# Antibody Fv mutants against the nickel-type superoxide dismutase maturation protease

The target is the nickel-type superoxide dismutase maturation protease from Streptomyces.

Target sequence: MAGGRGTRFEVLEVAGPSMVPTLLHGDRLVVRYGAAVRPGDVVVLRHPFQQDLLVVKRAVERRRGGWWVLGDNPYNQTGDSTDYGTVPEELVLATAVLRFRPRPADQSSLRARLSWAVSALRPLRADASASRRLRAR

Starting Fv: VH: QVQLVQSGSELKKPGASVKVSCKASEYTFTKYGMNWVKQAPGQGFEWMGWIITGIGKPTYAQGFTGRFVFSLDTSVSTAYLQISSLKAEDTATYYCANFLPKSGLYWGQGTTVTVSS VL: DVVMTQTPPSLPVNPGEPASISCRSSQSLLGGNGNTLFHWYLQKPGQSPQLLIYKVSNRASGVPDRFSGSGSGTDFTLKISWVEAEDVGVYFCSQGMDVPYTFGGGTKLEIK

In silico complex, binder last:
Amino acid sequence: MAGGRGTRFEVLEVAGPSMVPTLLHGDRLVVRYGAAVRPGDVVVLRHPFQQDLLVVKRAVERRRGGWWVLGDNPYNQTGDSTDYGTVPEELVLATAVLRFRPRPADQSSLRARLSWAVSALRPLRADASASRRLRAR
Amino acid sequence: QVQLVQSGSELKKPGASVKVSCKASEYTFTKYGMNWVKQAPGQGFEWMGWIITGIGKPTYAQGFTGRFVFSLDTSVSTAYLQISSLKAEDTATYYCANFLPKSGLYWGQGTTVTVSS
Amino acid sequence: DVVMTQTPPSLPVNPGEPASISCRSSQSLLGGNGNTLFHWYLQKPGQSPQLLIYKVSNRASGVPDRFSGSGSGTDFTLKISWVEAEDVGVYFCSQGMDVPYTFGGGTKLEIK
Repeated sequence: MAGGRGTRFEVLEVAGPSMVPTLLHGDRLVVRYGAAVRPGDVVVLRHPFQQDLLVVKRAVERRRGGWWVLGDNPYNQTGDSTDYGTVPEELVLATAVLRFRPRPADQSSLRARLSWAVSALRPLRADASASRRLRAR
Repeated sequence: QVQLVQSGSELKKPGASVKVSCKASEYTFTKYGMNWVKQAPGQGFEWMGWIITGIGKPTYAQGFTGRFVFSLDTSVSTAYLQISSLKAEDTATYYCANFLPKSGLYWGQGTTVTVSS
Repeated sequence: DVVMTQTPPSLPVNPGEPASISCRSSQSLLGGNGNTLFHWYLQKPGQSPQLLIYKVSNRASGVPDRFSGSGSGTDFTLKISWVEAEDVGVYFCSQGMDVPYTFGGGTKLEIK
């Protein structure tokens, strides 16, 4: 049976530092297609000017033309709407719902394994407080 | 350098259709969306929308959601603008354009469509 | 939609004299960190538009330094320190901050 309306999920790999500390390079991101975007959501989008490039940012504000998106990392303030403007809604593909952090390959101590197990999976929810802090900057 | 080469100018009667081609070269075709822009005689420019070249999904600006169809043939790195049921007000020069990495548009040479009874 | 209003619509200038073109947007083009997607294009007679100035003040490759752009928020200016015959054409401002992307009505630069 095909063709029904439905939420789809996908796993993507995070690259780069723009969402630190929320997301680190190498994190796996579970994303949900078909859900409405809310202020404070972490979203996957196509770069408006290089549309093969997928970008992960926080949707901080709804604007007339779509979403204003920013990275969470205060020390990396590029590659977001300050560079390419409002992201049209059709280019905002999915919301991120879960982050999985793969275990480092050289991890051998019990302490390191326990630390990883505690932090490996984190839900990602809309964060209106983070959105307000990013906009106030 | 990026090159966008469009098909030749066309003279059409009202009610006919036209299909403008835009052949891209010197870059990976699916990297940038293809924009279409209308310039009516003696007037400024109207952005008509774009097509996401990697997946073939068009987006149309308001006013261009009916008779205008964007399409692709990725095997020859070519985008198309098709206008059906031509009206006199469709007389214009039509441009394909890409955003460059620096956010401005790089334009094709334009295709003039003249609709006259 | 962001309306871009250019003045003047026509600009006759003697060779060697300066020229100035204004463009005003109906909404502020400032993004939170001051990066502004506002551009100038030149359409020479019989040609397609070519990028002249991007992001308010950055000259595109091959554009002489007698062209300069400035402005912020809603008010933007293109200046030509001295006009040459090759500068004849129609100048257009544009904004790339919000879809639909919009353009000014144009300024026709002519040599007297």

All structures and binding effects described here are a prediction model's estimates, and none has been measured.

## The loops facing F49 and D52

Introducing H:T30N/L:G96A is predicted to lower binding sharply. (H: and L: mark the heavy and light chains, each numbered sequentially; unprefixed residues are the target's.) Before and after, H:30 only grazes D52, and L:96 grazes F49 and Y84. Nearby, H:K31 trades its packing and backbone hydrogen bond with D52 for a salt bridge, and H:I52 shifts from R46 to E90. These changes do not clearly explain so large a loss.

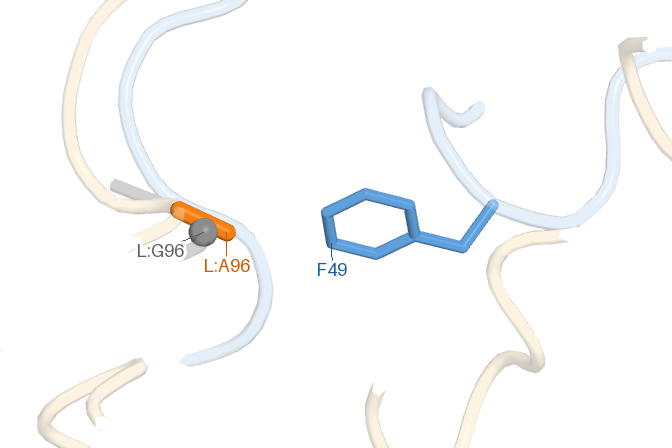
L:G96A is shown beside F49, with the old side chain gray, the new one orange and target residues blue. Here and below, any dashes link polar atoms that lie close in one sampled model; the text goes by what most predictions agree on, which may be fewer bonds.

In the H:Y32L/L:G96S variant, the predicted interaction is roughly preserved. Leucine gives up the tyrosine's packing against Q50, while serine stays as peripheral as glycine. L:Y101 meets F49 as H:S103 leaves it, and H:K31 loses its backbone bond to D52. Neither that bond nor the ring at H:32 appears essential, but the starting Fv remains the running best.

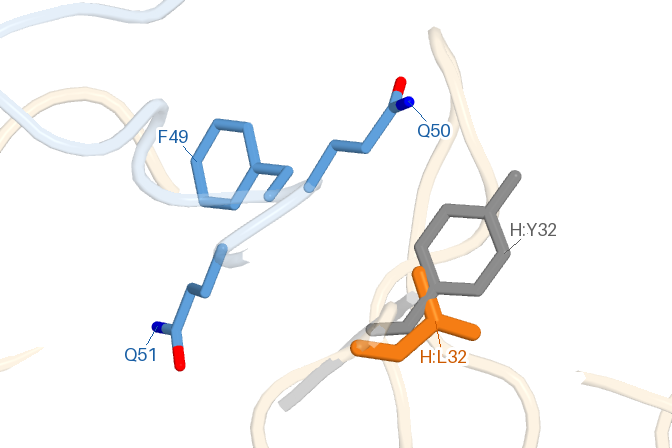
H:Y32L is shown with F49, Q50 and Q51.

The L:G32N/L:L37I variant's predicted affinity stays about level with the running best, and it is not adopted. Asparagine rests against T82, where glycine only skimmed W68. Isoleucine keeps Y84 but exchanges F49 for D83. H:P101 and L:Y101 take up F49 as H:S103 releases it, suggesting that several residues can cover this ring.

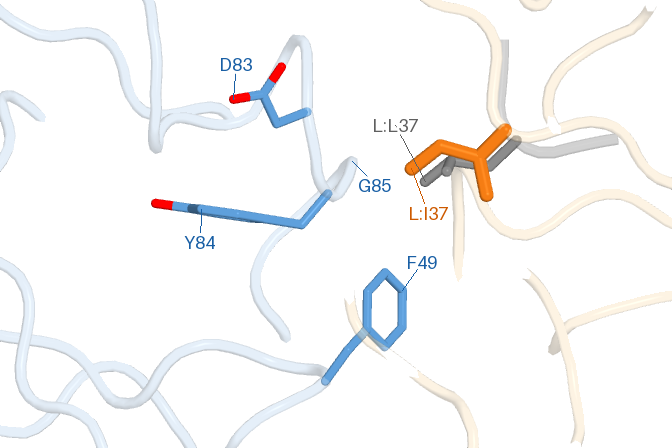
L:L37I is shown with F49, D83, Y84 and G85.

With H:K31S/H:F99K, predicted affinity falls steeply, and the complex cannot be modelled reliably. H:K31 lay against Q50 and D52, with backbone bonds to Q51 and D52, while H:F99 contacted F49. Serine offers less packing surface, and lysine puts a charge beside an aromatic ring. Either could account for the loss.

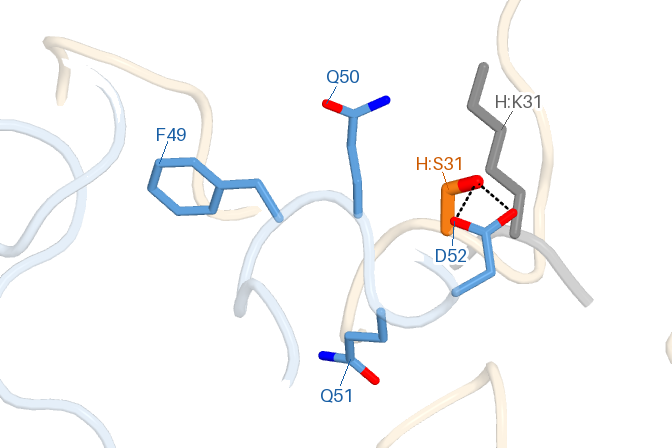
H:K31S is shown with F49, Q50, Q51 and D52.

## CDR-H2 and the surrounding loops

Introducing H:T30A/H:W50T is expected to lower binding greatly and leaves the binding mode uncertain. H:T30 was marginal to D52, but H:W50 covered the nonpolar P88 and L91. Threonine is probably too small to replace the indole, although its effect cannot be separated from the alanine's.

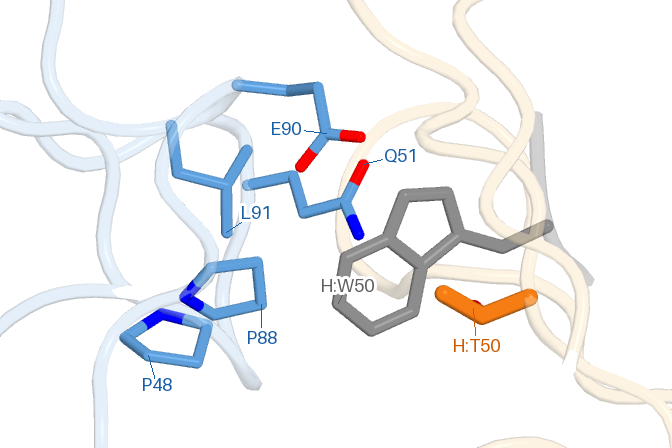
H:W50T is shown with P48, Q51, P88, E90 and L91.

In the H:I55E/L:Y101F variant, the predicted interaction is much weaker, with no dependable structure. H:I55 was only at the edge of R46, and L:Y101 at the edge of P48 and F49. Glutamate might in principle pair with R46, and phenylalanine removes just a hydroxyl, so the contacts offer little explanation.

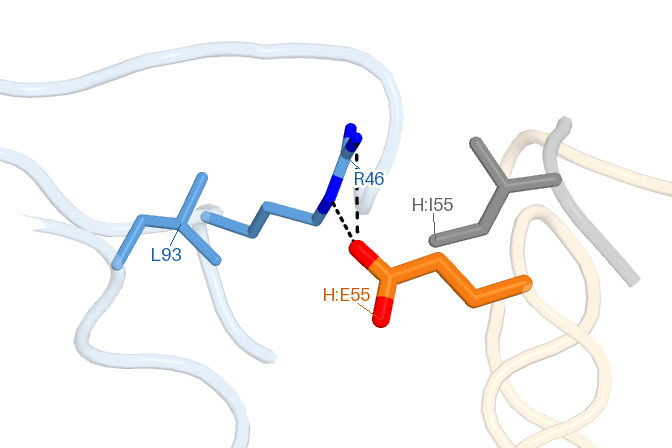
H:I55E is shown with R46 and L93.

The H:S103L/L:G32E variant's predicted affinity sinks far below the running best. Leucine retains the serine's contact with F49, and glutamate forms a salt bridge with R135 in place of glycine's slight contact with W68. The cause of the loss is unclear, but a new ion pair evidently does not guarantee a predicted gain.

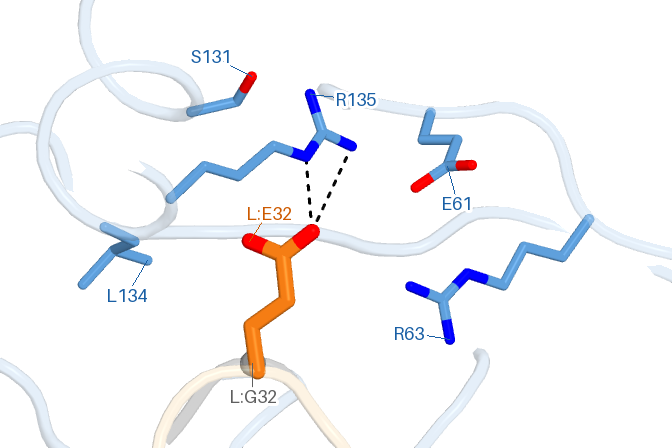
L:G32E is shown with E61, R63, S131, L134 and R135.

With H:I52L/L:M97Y, computed affinity falls heavily, and the Fv has no reliable placement. H:I52 fitted against R46, Q51 and L91, while L:M97 lay against W68 and bonded to T86 through its backbone. Altered branching at the first site, or a rigid ring replacing flexible methionine at the second, may spoil the fit.

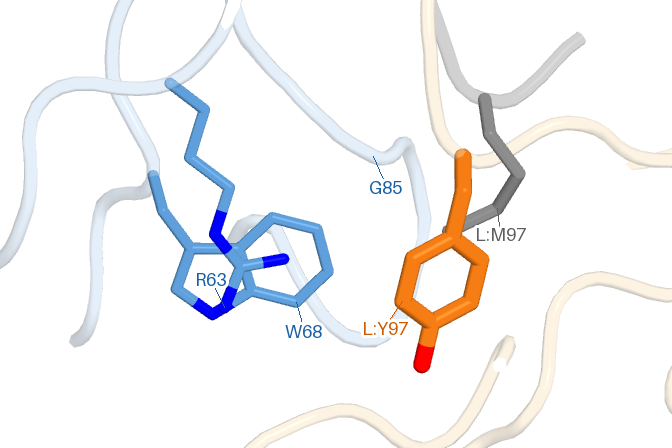
L:M97Y is shown with R63, W68 and G85.

Introducing H:K31G/L:Y101R is predicted to lower binding severely, again without a trustworthy complex. Glycine removes the side chain that lay along Q50 and D52 and may loosen the hydrogen-bonded backbone. Arginine brings charge to a position bordering the nonpolar P48 and F49.

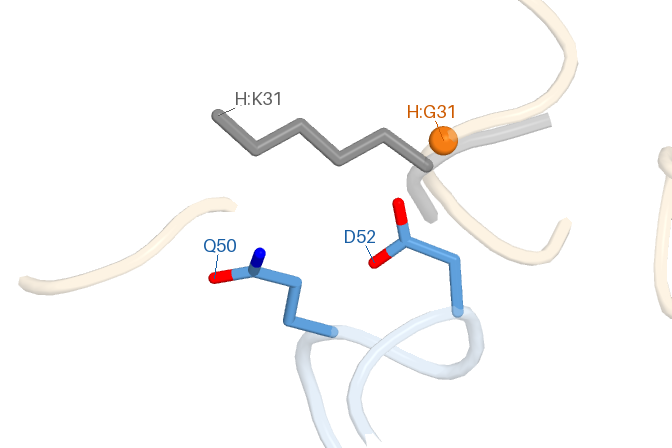
H:K31G, overlaid on the earlier design's pose, is shown with Q50 and D52.

In the H:I52A/H:S103D variant, the modelled interaction is greatly weakened and its geometry is unresolved. Alanine probably cannot span R46, Q51 and L91, and aspartate places a carboxylate where serine met F49. Together with the leucine mutant, this suggests that both size and shape matter at H:52, though neither mutation appears alone.

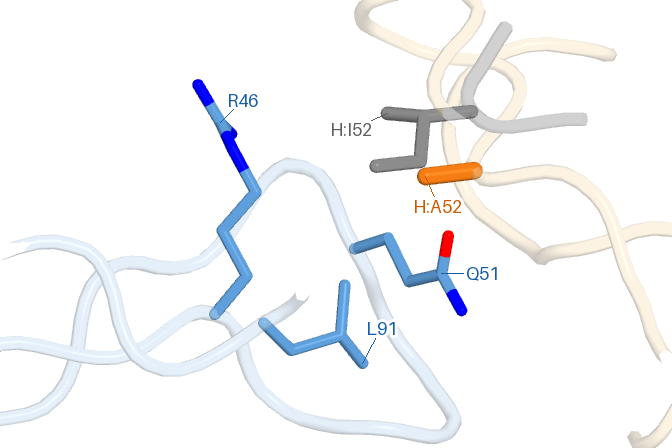
H:I52A is shown with R46, Q51 and L91.

## The edges at D52 and D83

The H:T30M/L:K55T variant's predicted affinity drops well below the running best. Methionine remains marginal to D52, and threonine removes a positive charge loosely associated with D83. H:W50 gains P48, but H:I52 loses R46 and L:V99 loses P88. Asparagine, alanine and methionine at H:30 all accompany large losses, so the threonine may support its loop's shape.

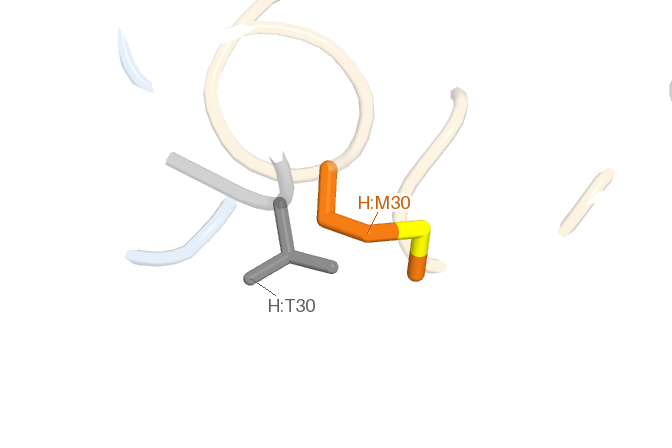
H:T30M is shown, with no target residue close enough to draw.

With H:K31Y/H:I51E, predicted affinity falls markedly. Tyrosine keeps the backbone bond to Q51 and contact with D52, but loses Q50 and the bond to D52. Glutamate gives up isoleucine's slight contact with Q51 and may disturb the antibody's own packing. New salt bridges, L:K55 to D83 and L:D98 to R63, come alongside lost F49 contacts and the loss of L:N35's bond to D83.

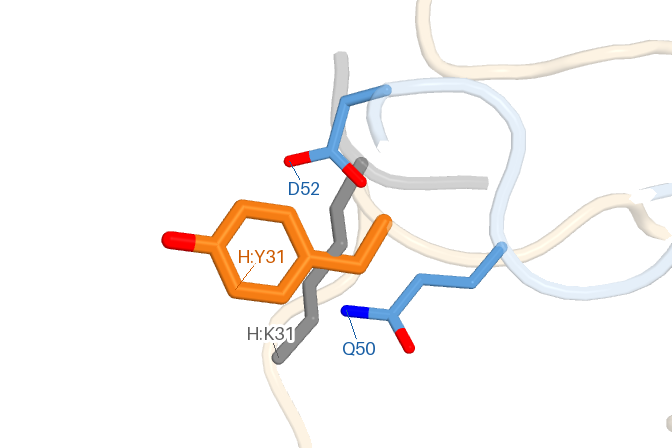
H:K31Y is shown with Q50 and D52.

Introducing L:G32P/L:L37Y is expected to lower binding substantially, and no credible complex emerges. Proline restricts the CDR-L1 backbone near W68, while tyrosine may crowd the space leucine occupied against F49 and Y84. Both inferences fit the earlier tolerance of asparagine and isoleucine here.

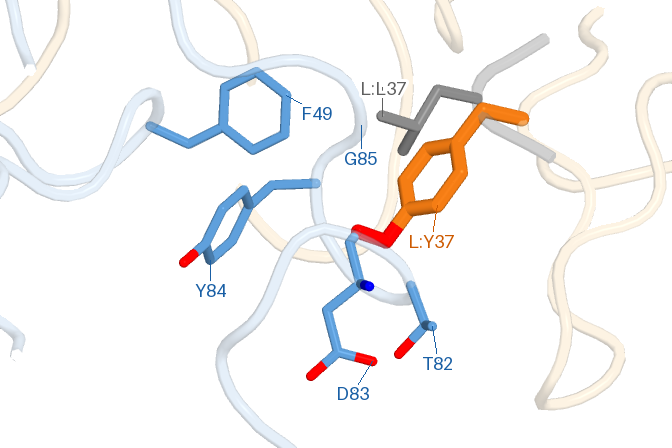
L:L37Y is shown with F49, T82, D83, Y84 and G85.

## CDR-L3 along T86 and P88

In the L:G96Y/L:D98T variant, the predicted interaction is strengthened, and this mutant becomes the running best. Aspartate formed a hydrogen bond to T86; threonine, with both a methyl and a hydroxyl, nestles against T86 and bonds to the R64 backbone. Tyrosine still only brushes F49 and Y84, and H:S103 leaves F49. The clearer new contacts are the threonine's, but either mutation could supply the gain.

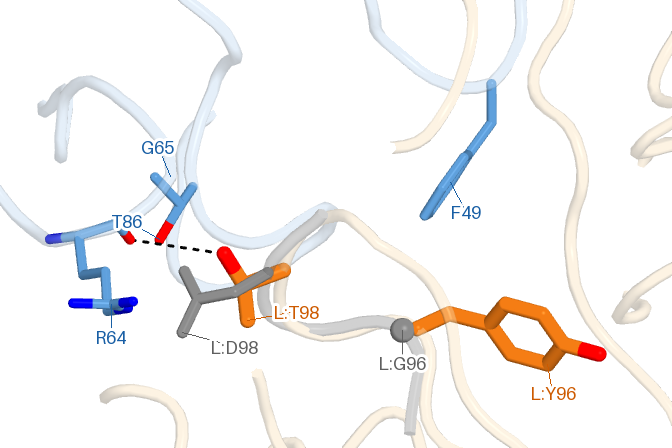
L:D98T and L:G96Y are shown with F49, R64, G65 and T86.

The H:T59K/L:V99H variant's predicted affinity sinks below this new running best. Lysine turns the threonine's hydrogen bond to E90 into a salt bridge, and histidine keeps the valine's contact with P88. H:W50 and H:G33 gain contacts, but H:I52 loses R46 and H:K31 its backbone bond to D52. The larger side chains may shift the heavy chain unfavorably.

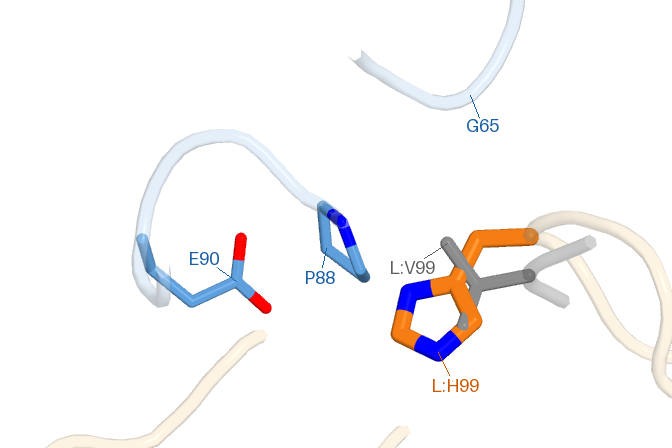
L:V99H is shown with G65, P88 and E90.

With H:F99L/L:Y96R, computed affinity falls far below the running best. Both new side chains contact F49, which the tyrosine had only approached, and H:K31 loses its backbone bond to D52. The mutant removes two aromatic rings around F49 and adds a charge, which may suit this nonpolar site poorly.

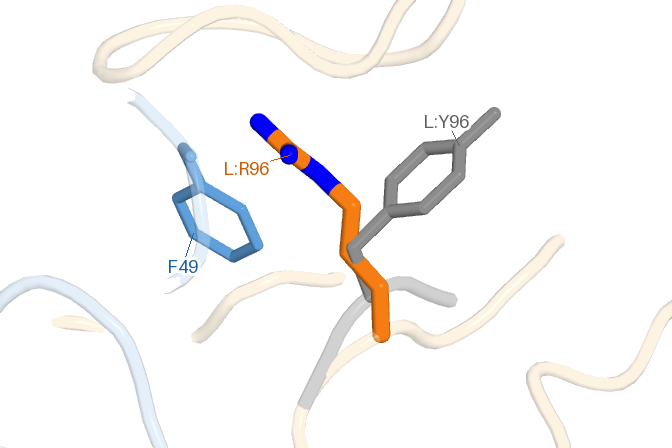
L:Y96R is shown with F49.

## CDR-L1 beside W68 and T82

Introducing L:G31T/L:G32R is predicted to raise binding, and both mutations are kept. The glycines made only glancing contact with W68 and T82. Threonine now sits against both residues, and arginine reaches L70 and R137. L:L37 releases F49 and Y84, while L:Y96 and H:P101 close on F49 and H:G33 bonds to its backbone. The gain plausibly reflects added contact surface, since arginine cannot form a salt bridge with R137.

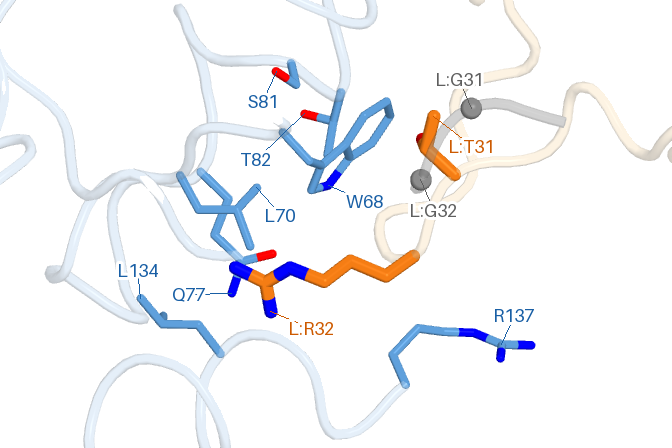
L:G32R and L:G31T are shown with W68, L70, Q77, S81, T82, L134 and R137.

## What the target's surface favors

The best design overall is L:G31T/L:G32R/L:G96Y/L:D98T, which has a confidently modelled interface and is predicted to bind better than the starting Fv.

Final Fv: VH: QVQLVQSGSELKKPGASVKVSCKASEYTFTKYGMNWVKQAPGQGFEWMGWIITGIGKPTYAQGFTGRFVFSLDTSVSTAYLQISSLKAEDTATYYCANFLPKSGLYWGQGTTVTVSS VL: DVVMTQTPPSLPVNPGEPASISCRSSQSLLTRNGNTLFHWYLQKPGQSPQLLIYKVSNRASGVPDRFSGSGSGTDFTLKISWVEAEDVGVYFCSQYMTVPYTFGGGTKLEIK

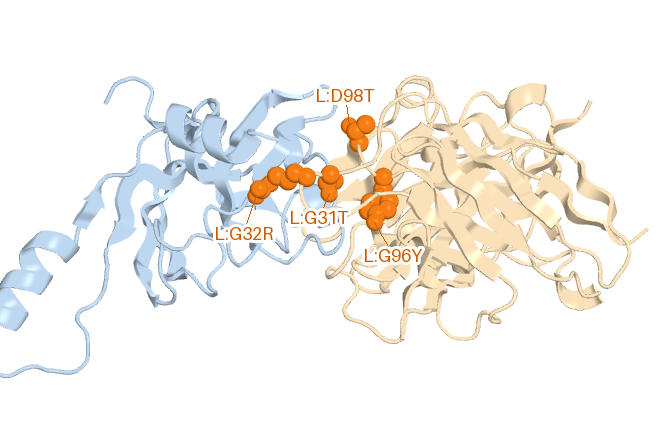
The final complex is shown with the target pale blue, the binder pale orange and the mutated side chains as orange spheres.

The predictions favor keeping the heavy-chain contacts: a large aromatic at H:50 over P88 and L91, isoleucine at H:52 against R46, Q51 and L91, and threonine at H:59 for E90. They also favor H:K31, whose long side chain and backbone engage Q50 to D52. Around F49 they favor uncharged rings, supplied by H:F99, H:P101 and L:Y96.

Both predicted gains come from the light chain, where larger side chains replace glycines. The favored arrangement has compact threonines at L:31 against W68 and T82 and at L:98 against T86, with a long arginine at L:32 reaching L70. L:N33 and L:N35 provide hydrogen bonds around T82, flexible L:M97 meets W68, and small, nonpolar L:V99 meets P88.

The predictions disfavor mutants that add charge beside F49, shrink H:W50 or H:I52, replace H:T30 or H:K31, combine L:32 proline with bulk at L:37, or gain salt bridges at the expense of packing. Because the mutations come in pairs, each single-position preference remains an inference.